# Molecular recognition between a minibinder and a STAS/SEC14 domain-containing protein

The target was a STAS/SEC14 domain-containing protein from Pontiella, or possibly one domain of it.

Target sequence: MPVFKYRLVFEDRGFYLYAHLTGEDSFAASLSYWNEIADKVRELDYRKVLVHEDLMGETDEAEIFDIMMDILPSSTGIQVAFFDENQTNAEINEFGHLIATNRGADIRIFQSLDDARNWIEQTD

Starting binder sequence: KRLPLKELVEHIFESIKGDADKAISLVDNGSGEAEKESDAALASIPASEKDIIQIIKARKAEQ

The predicted pose of the binder on its target:
Amino acid sequence: MPVFKYRLVFEDRGFYLYAHLTGEDSFAASLSYWNEIADKVRELDYRKVLVHEDLMGETDEAEIFDIMMDILPSSTGIQVAFFDENQTNAEINEFGHLIATNRGADIRIFQSLDDARNWIEQTD
Amino acid sequence: KRLPLKELVEHIFESIKGDADKAISLVDNGSGEAEKESDAALASIPASEKDIIQIIKARKAEQ
């Protein structure tokens, strides 16, 4: 039985993973779904993921810091395009982005799904 | 959700087992003499944790 009230749906895009999150977020949910995403990317032997969040709920900066510190080791070698439908999350997402990029993560935040898709679909 | 800067700094330093009391003084001081103590506290932060400095500076610039 799921402990969380989020829905995570994966779509294999051929050389990158698409991950779509809907429902309710929380500190524990974030730890769970970021680890699920990392596991799936590695299962497919991919190096790229487009994370599309459409979640409700609030997290504070302390929770974001703890989430980032927990998940960053598993992000090694994965390029992340990130888009969040909820504009009220912009500040907290930029805070998490600052922590992640200062510690070497390859993540970019986009203002639209199309921009995120265009970037992650670029060939090397 | 944003936290008061003092709470955020305390949390971060507790998590990395740093000197939270010195880090909090960076938030609370506002004069030029306190600036010298702030510089010393900032210099004590390990290189691997320099994002903390960026956070403090960004929040102070908003004041």

All structures and binding outcomes described here were computed predictions, not measured results.

## The second helix and the target's N102 and R103

The first design, E49D+K50T, was favored by the calculation over the starting sequence and became the incumbent, the best design so far. The starting binder could not be placed reliably on the target, but this one could, with T50 in its second helix resting against the target's N102. D49 made no lasting contact. A compact threonine may have suited that spot better than a long, charged lysine, although the two mutations were not separated.

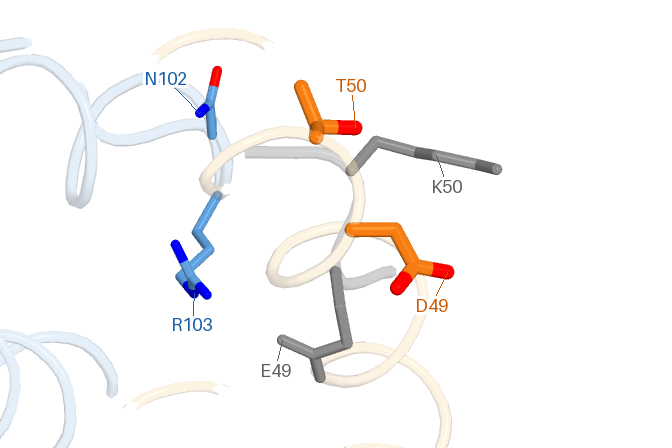
E49D+K50T near the target's N102 and R103, with old side chains in gray, new ones in orange and target residues in blue. These views use one predicted model apiece and draw its polar contacts as dashes; some don't hold up in repeat predictions, and the text doesn't count them.

I52L, added to this incumbent, was predicted to weaken binding and was dropped. I52, also in the second helix, had no persistent contact with the target, yet with leucine there the binder's placement became uncertain. The contacts did not explain the loss.

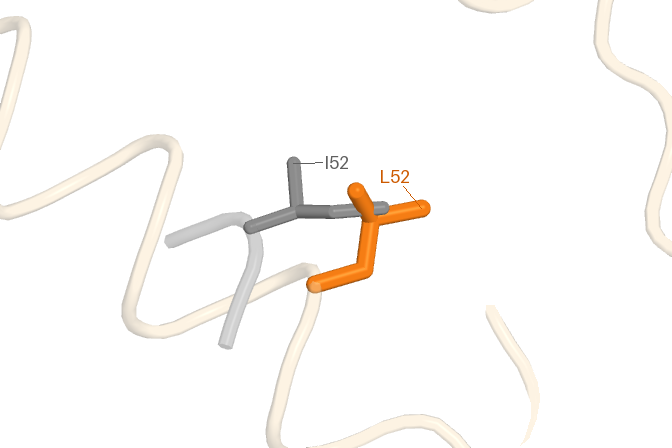
I52L, with no target residue close enough to be drawn.

The calculation disfavored A47E+S48W+Q54W. In the incumbent, A47 lay against the target's R103 and S48 hydrogen-bonded to it, while Q54 touched the target's L98 and hydrogen-bonded to N102. The mutant had no dependable binding geometry. Three larger side chains may have crowded this face of the helix, but none could be blamed individually.

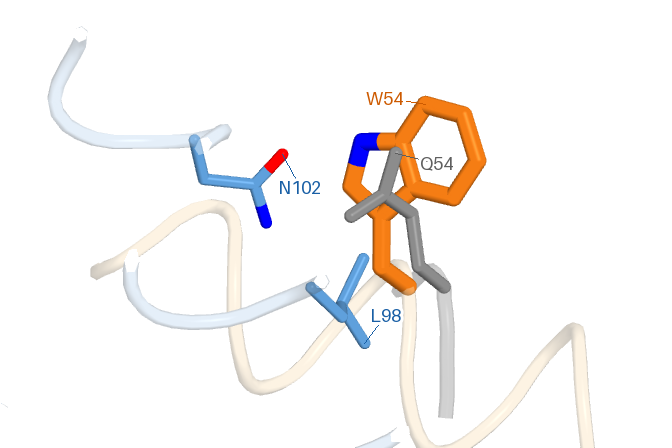
Q54W beside the target's L98 and N102.

R2F+L8F+D51N was predicted to weaken binding greatly. R2, in the binder's N-terminal loop, had touched the target's E61, and L8, in the first helix, had touched both E61 and F95. D51 had lain against the target's L98 and I99, hydrogen-bonded to N102 and formed a salt bridge with R103. No reliable complex emerged after the change. Neutral asparagine cannot form that salt bridge, a plausible cost, though the two new aromatic rings may also have contributed.

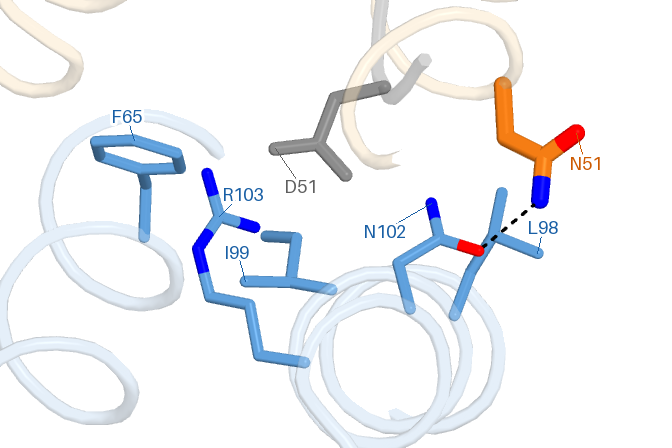
D51N among the target's F65, L98, I99, N102 and R103.

A47Y on its own was disfavored by the calculation. The methyl group of A47 had rested against the target's R103, and with a phenol ring added the binder could no longer be positioned with confidence. This suggested that the helix approached the target too closely here to accommodate a large side chain.

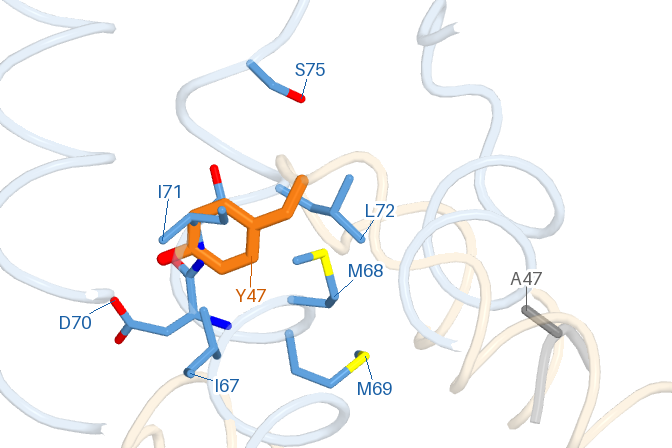
A47Y laid onto the incumbent's pose, with the target's I67, M68, M69, D70, I71, L72 and S75.

## The N-terminal loop and the two helices

K1A+L8Q was strongly disfavored by the calculation. The backbone of K1 had hydrogen-bonded to the target's backbone at T59 and E61, and the residue had also touched D60. L8 had leaned on the target's E61 and F95. The mutant's binding mode was uncertain. Since alanine can make the same backbone bonds, likelier causes were the loss of a positive side chain near acidic residues or the placing of polar glutamine beside the target's F95 ring.

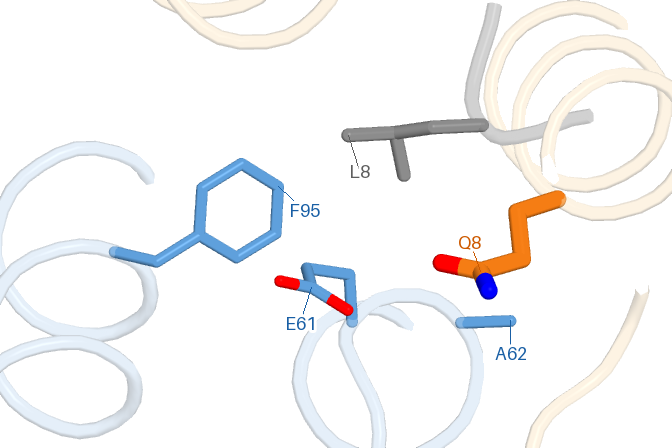
L8Q near the target's E61, A62 and F95.

D49I was predicted to strengthen binding greatly, and the new incumbent carried I49 together with T50. Neither aspartate nor isoleucine at this second-helix position kept up any contact with the target, so the gain had no direct explanation at the interface. Aspartate is a poor helix former, and a hydrophobic replacement may have steadied the segment that presented A47, T50 and D51 to the target.

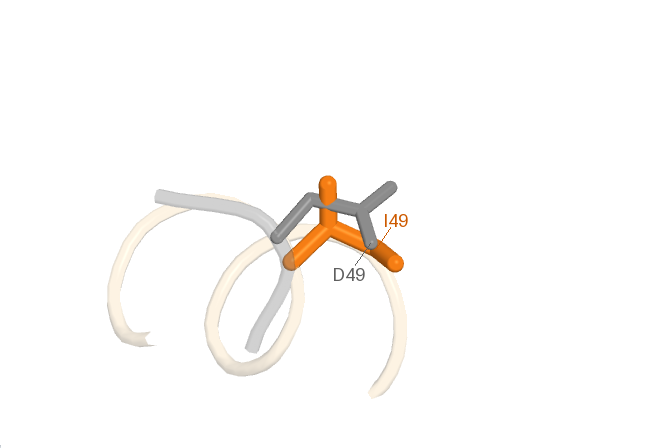
D49I, with no target residue within drawing distance.

For K1A+L8F+A47K, the prediction was much weaker binding. A1 kept the backbone hydrogen bonds to the target's T59 and E61 but lost contact with D60. F8 lay against the target's E61 and A62 and no longer met F95. K47 still touched the target's R103, bringing two positive groups near each other, and the binder's Q54 gained contact with the target's L98. The lost packing or the like charges could each have been responsible.

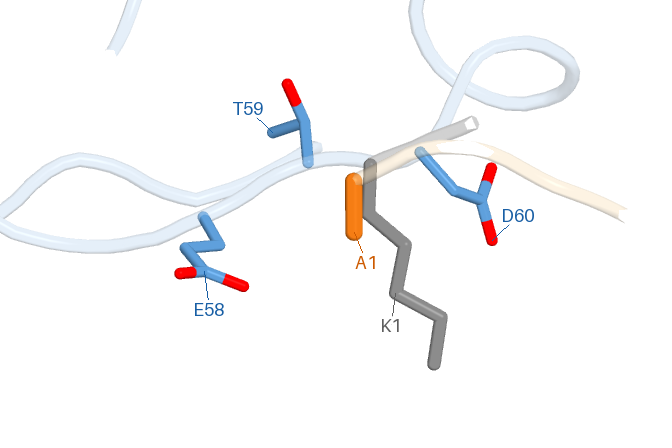
K1A beside the target's E58, T59 and D60.

The calculation heavily disfavored K1H+L3Y+S48W. In the incumbent, K1 paired with the target's backbone, and L3 lay across the target's D60, E61 and A62, with a backbone hydrogen bond to E61. In the second helix, S48 hydrogen-bonded to the target's R103. The mutant yielded no trustworthy arrangement, perhaps because bulky rings fitted poorly in one or both regions.

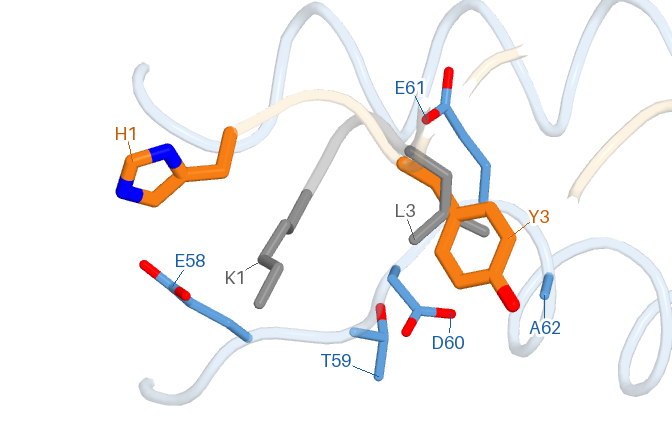
K1H+L3Y along the target's E58, T59, D60, E61 and A62.

S44G+Q54E left predicted binding about the same and was not kept. S44, in the second helix, had only grazed the target's M69 and R103, and glycine still brushed R103. E54 preserved the hydrogen bond that Q54 had made to the target's N102. Both glutamine and glutamate can accept a hydrogen bond from an asparagine amide, which may explain the tolerance.

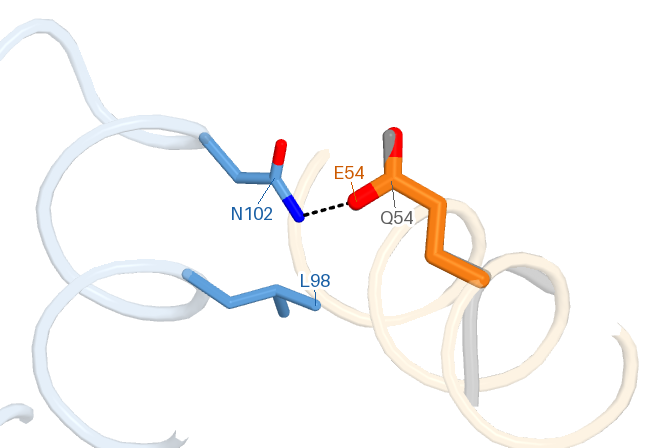
Q54E next to the target's L98 and N102.

L8V+R59Y was neither favored nor disfavored by the calculation, and the incumbent stood. V8 retained leucine's contacts with the target's E61 and F95, suggesting that a smaller aliphatic group could serve. Y59, in the second helix, gave up arginine's salt bridge to the target's E61 and found no regular partner. Elsewhere, the binder's H11 gained contact with the target's F65, while K1 lost its backbone bonds and its contact with the target's D60. Either these losses mattered little or other changes offset them.

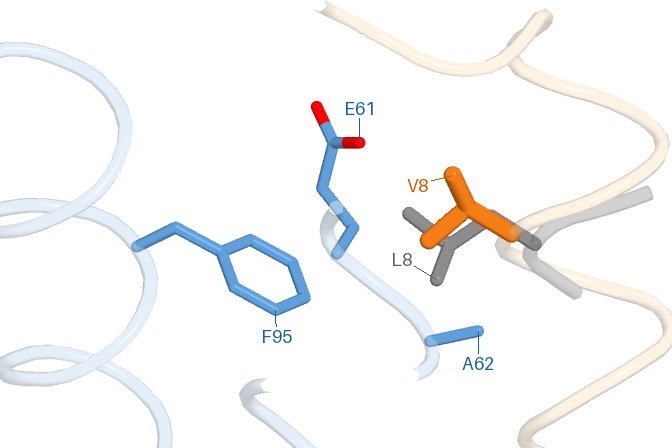
L8V with the target's E61, A62 and F95.

E14G+S38V+I52L was predicted to strengthen binding, and all three mutations joined I49 and T50 in the incumbent. Position 14 in the first helix and positions 38 and 52 in the second had no sustained target contact before or after. The binder's H11, however, now lay against the target's F65, so a small adjustment of the helices may have improved the fit. I52L had been disfavored alone in an earlier background, and whether it helped here or was merely carried along remained unknown.

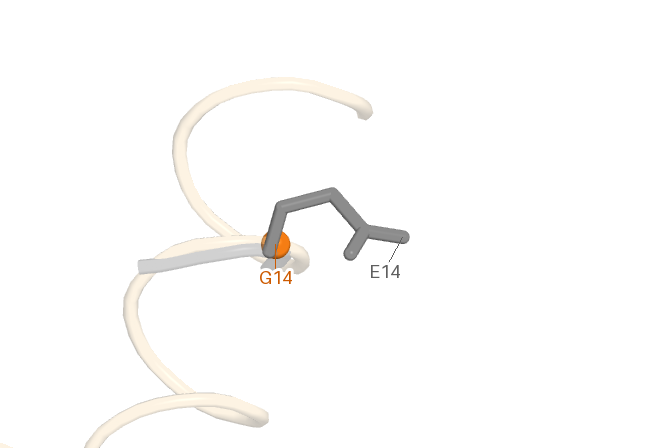
E14G, with no target residue near enough to appear.

## Charged partners around the target's E61 and R103

A large weakening of binding was predicted for R2D+S48V+T50I. The incumbent's R2 touched the target's E61 and formed a salt bridge with E91, whereas D2 put a negative charge close to both glutamates. V48 exchanged serine's hydrogen bond to the target's R103 for contact with F65, and I50 only skimmed the target's N102, where threonine had sat snugly. Charge repulsion was the most evident liability, though it was not tested alone.

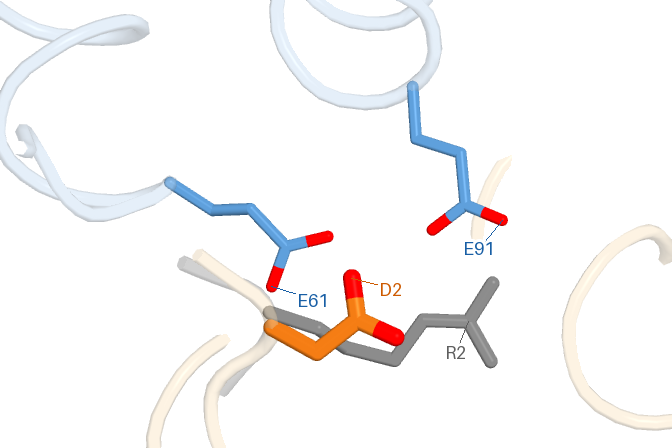
R2D near the target's E61 and E91.

L3H+T50Q was strongly disfavored by the calculation. H3 kept leucine's contacts with the target's D60, E61 and A62 and added a hydrogen bond to D60, while Q50 still rested on the target's N102. The binder's Q54 gained contact with the target's L98, but its H11 came away from the target's F65. These contacts did not readily explain so large a loss. One possibility was that polar histidine paid more than leucine to shed water at the interface.

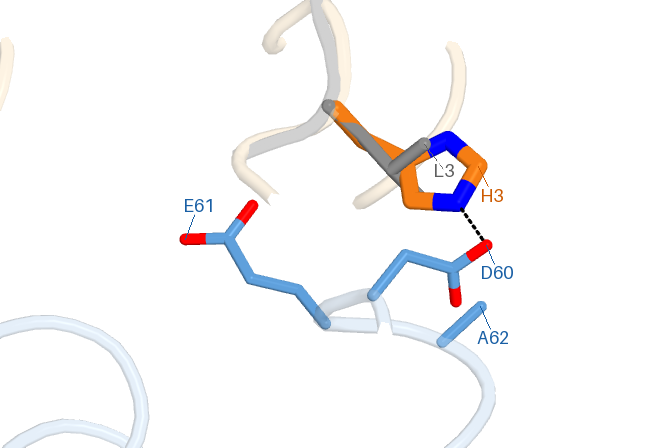
L3H against the target's D60, E61 and A62.

With K1R+P46D, predicted binding was essentially unchanged, and neither mutation was retained. R1 maintained the backbone hydrogen bonds to the target's T59 and E61 and the contact with D60, though not lysine's contact with E58. It also conserved a positive charge beside this acidic stretch, which probably made the exchange easy. Position 46, in the second helix, did not engage the target as either proline or aspartate.

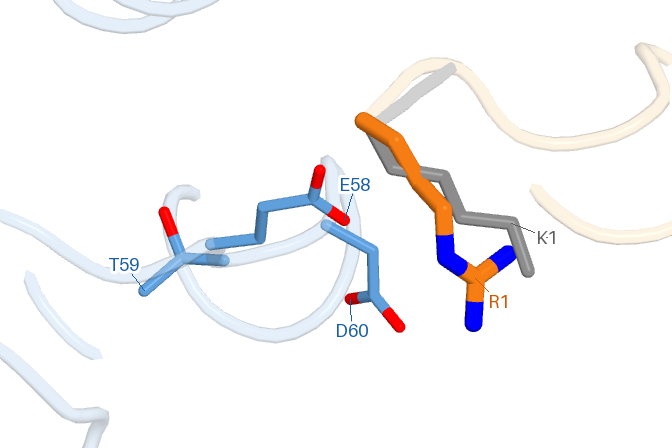
K1R alongside the target's E58, T59 and D60.

L8R+D51E was predicted to weaken binding sharply. The binder adopted a different orientation, in which R8 left the target's E61 and F95 for A62, F65 and D66, forming a salt bridge with D66. E51 kept its links to the target's I99, N102 and R103 but touched F95 in place of L98. The new ion pair apparently did not compensate for disturbing the original fit.

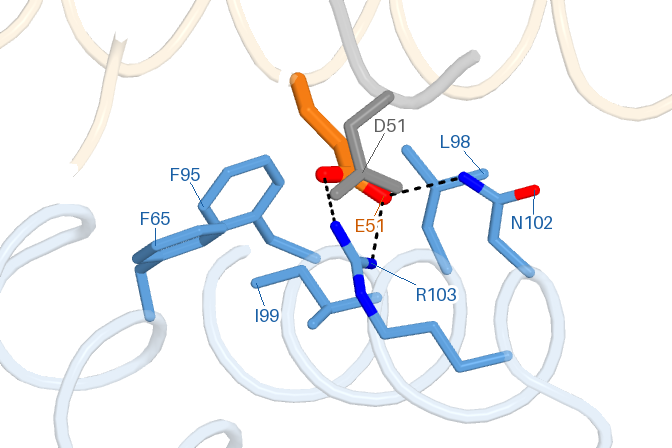
D51E amid the target's F65, F95, L98, I99, N102 and R103.

The calculation was largely indifferent to S48E, so serine stayed. Glutamate lost the hydrogen bond to the target's R103 and lay against M69 instead, while the binder's D51 lost contact with the target's L98. The serine hydrogen bond therefore appeared replaceable, and its loss alone was unlikely to explain the earlier designs containing W48 or V48.

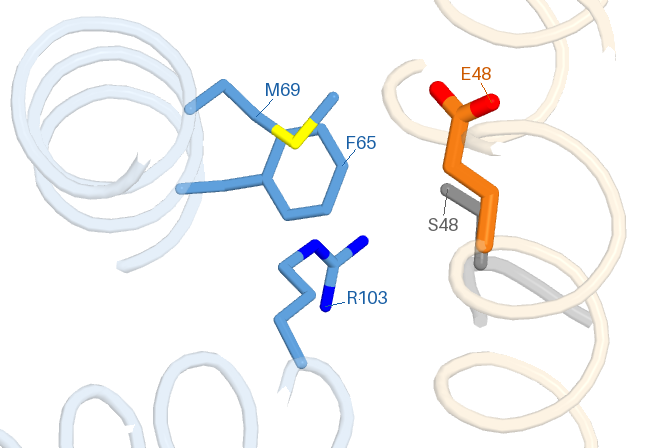
S48E with the target's F65, M69 and R103.

A47I+D51E was disfavored by the calculation. I47 reached the target's N102 as well as R103, while the binder's T50 lost its contact with N102. E51 kept the salt bridge to the target's R103 and touched I99 and N102, but lost the hydrogen bond to N102 and the contact with L98. The larger side chains may have spoiled a close fit that conserving the charge could not preserve.

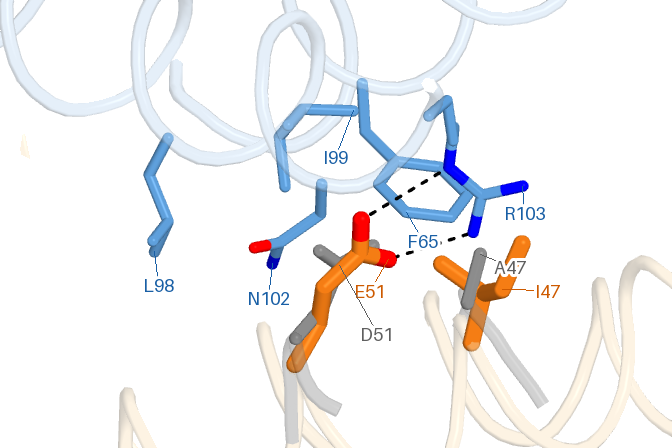
A47I+D51E facing the target's F65, L98, I99, N102 and R103.

## The interface as a whole

The best design overall was the incumbent established by E14G+S38V+I52L. It differed from the start by E14G+S38V+E49I+K50T+I52L, was predicted to bind far more strongly, and had a confidently modelled interface.

Final binder sequence: KRLPLKELVEHIFGSIKGDADKAISLVDNGSGEAEKEVDAALASIPASITDLIQIIKARKAEQ

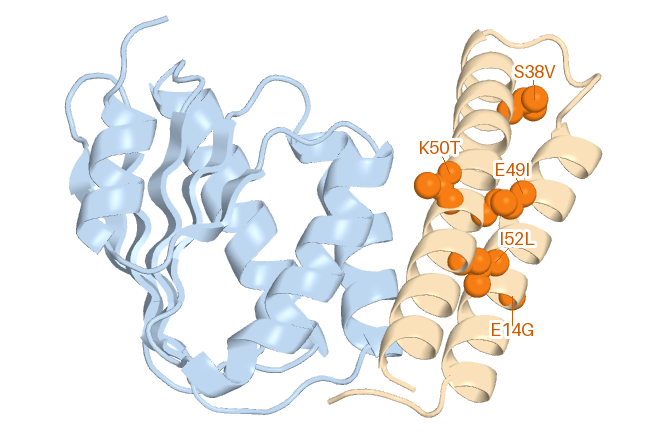
The final complex, with the target in pale blue, the binder in pale orange and side chains that differ from the start as orange spheres.

The predictions favored a binder that engaged three parts of the target. Along the target's acidic stretch from E58 to E61, the binder's N-terminal loop supplied backbone hydrogen bonds, lysine or arginine at position 1, an R2 paired with the target's E91, and an aliphatic L3. At the target's aromatic residues, the binder's I55 and a leucine or valine at position 8 met F95, while its H11, I12 and S15 covered F65. H11 also hydrogen-bonded to the target's A62 backbone and D66. Around the target's N102 and R103, the preferred binder offered a small A47, a compact T50, a short, acidic D51 and a hydrogen-bonding glutamine or glutamate at 54, with serine or glutamate tolerated at 48.

The calculation disfavored designs with a negative charge at binder position 2, rings at 3, aromatic or polar residues at 8, bulk at 47, or replacements for D51, although most of that evidence came from combined mutations. It also rewarded changes away from the contact surface, most clearly isoleucine in place of aspartate at 49, which suggested that supporting the binder's own helices mattered alongside choosing the residues that touched the target.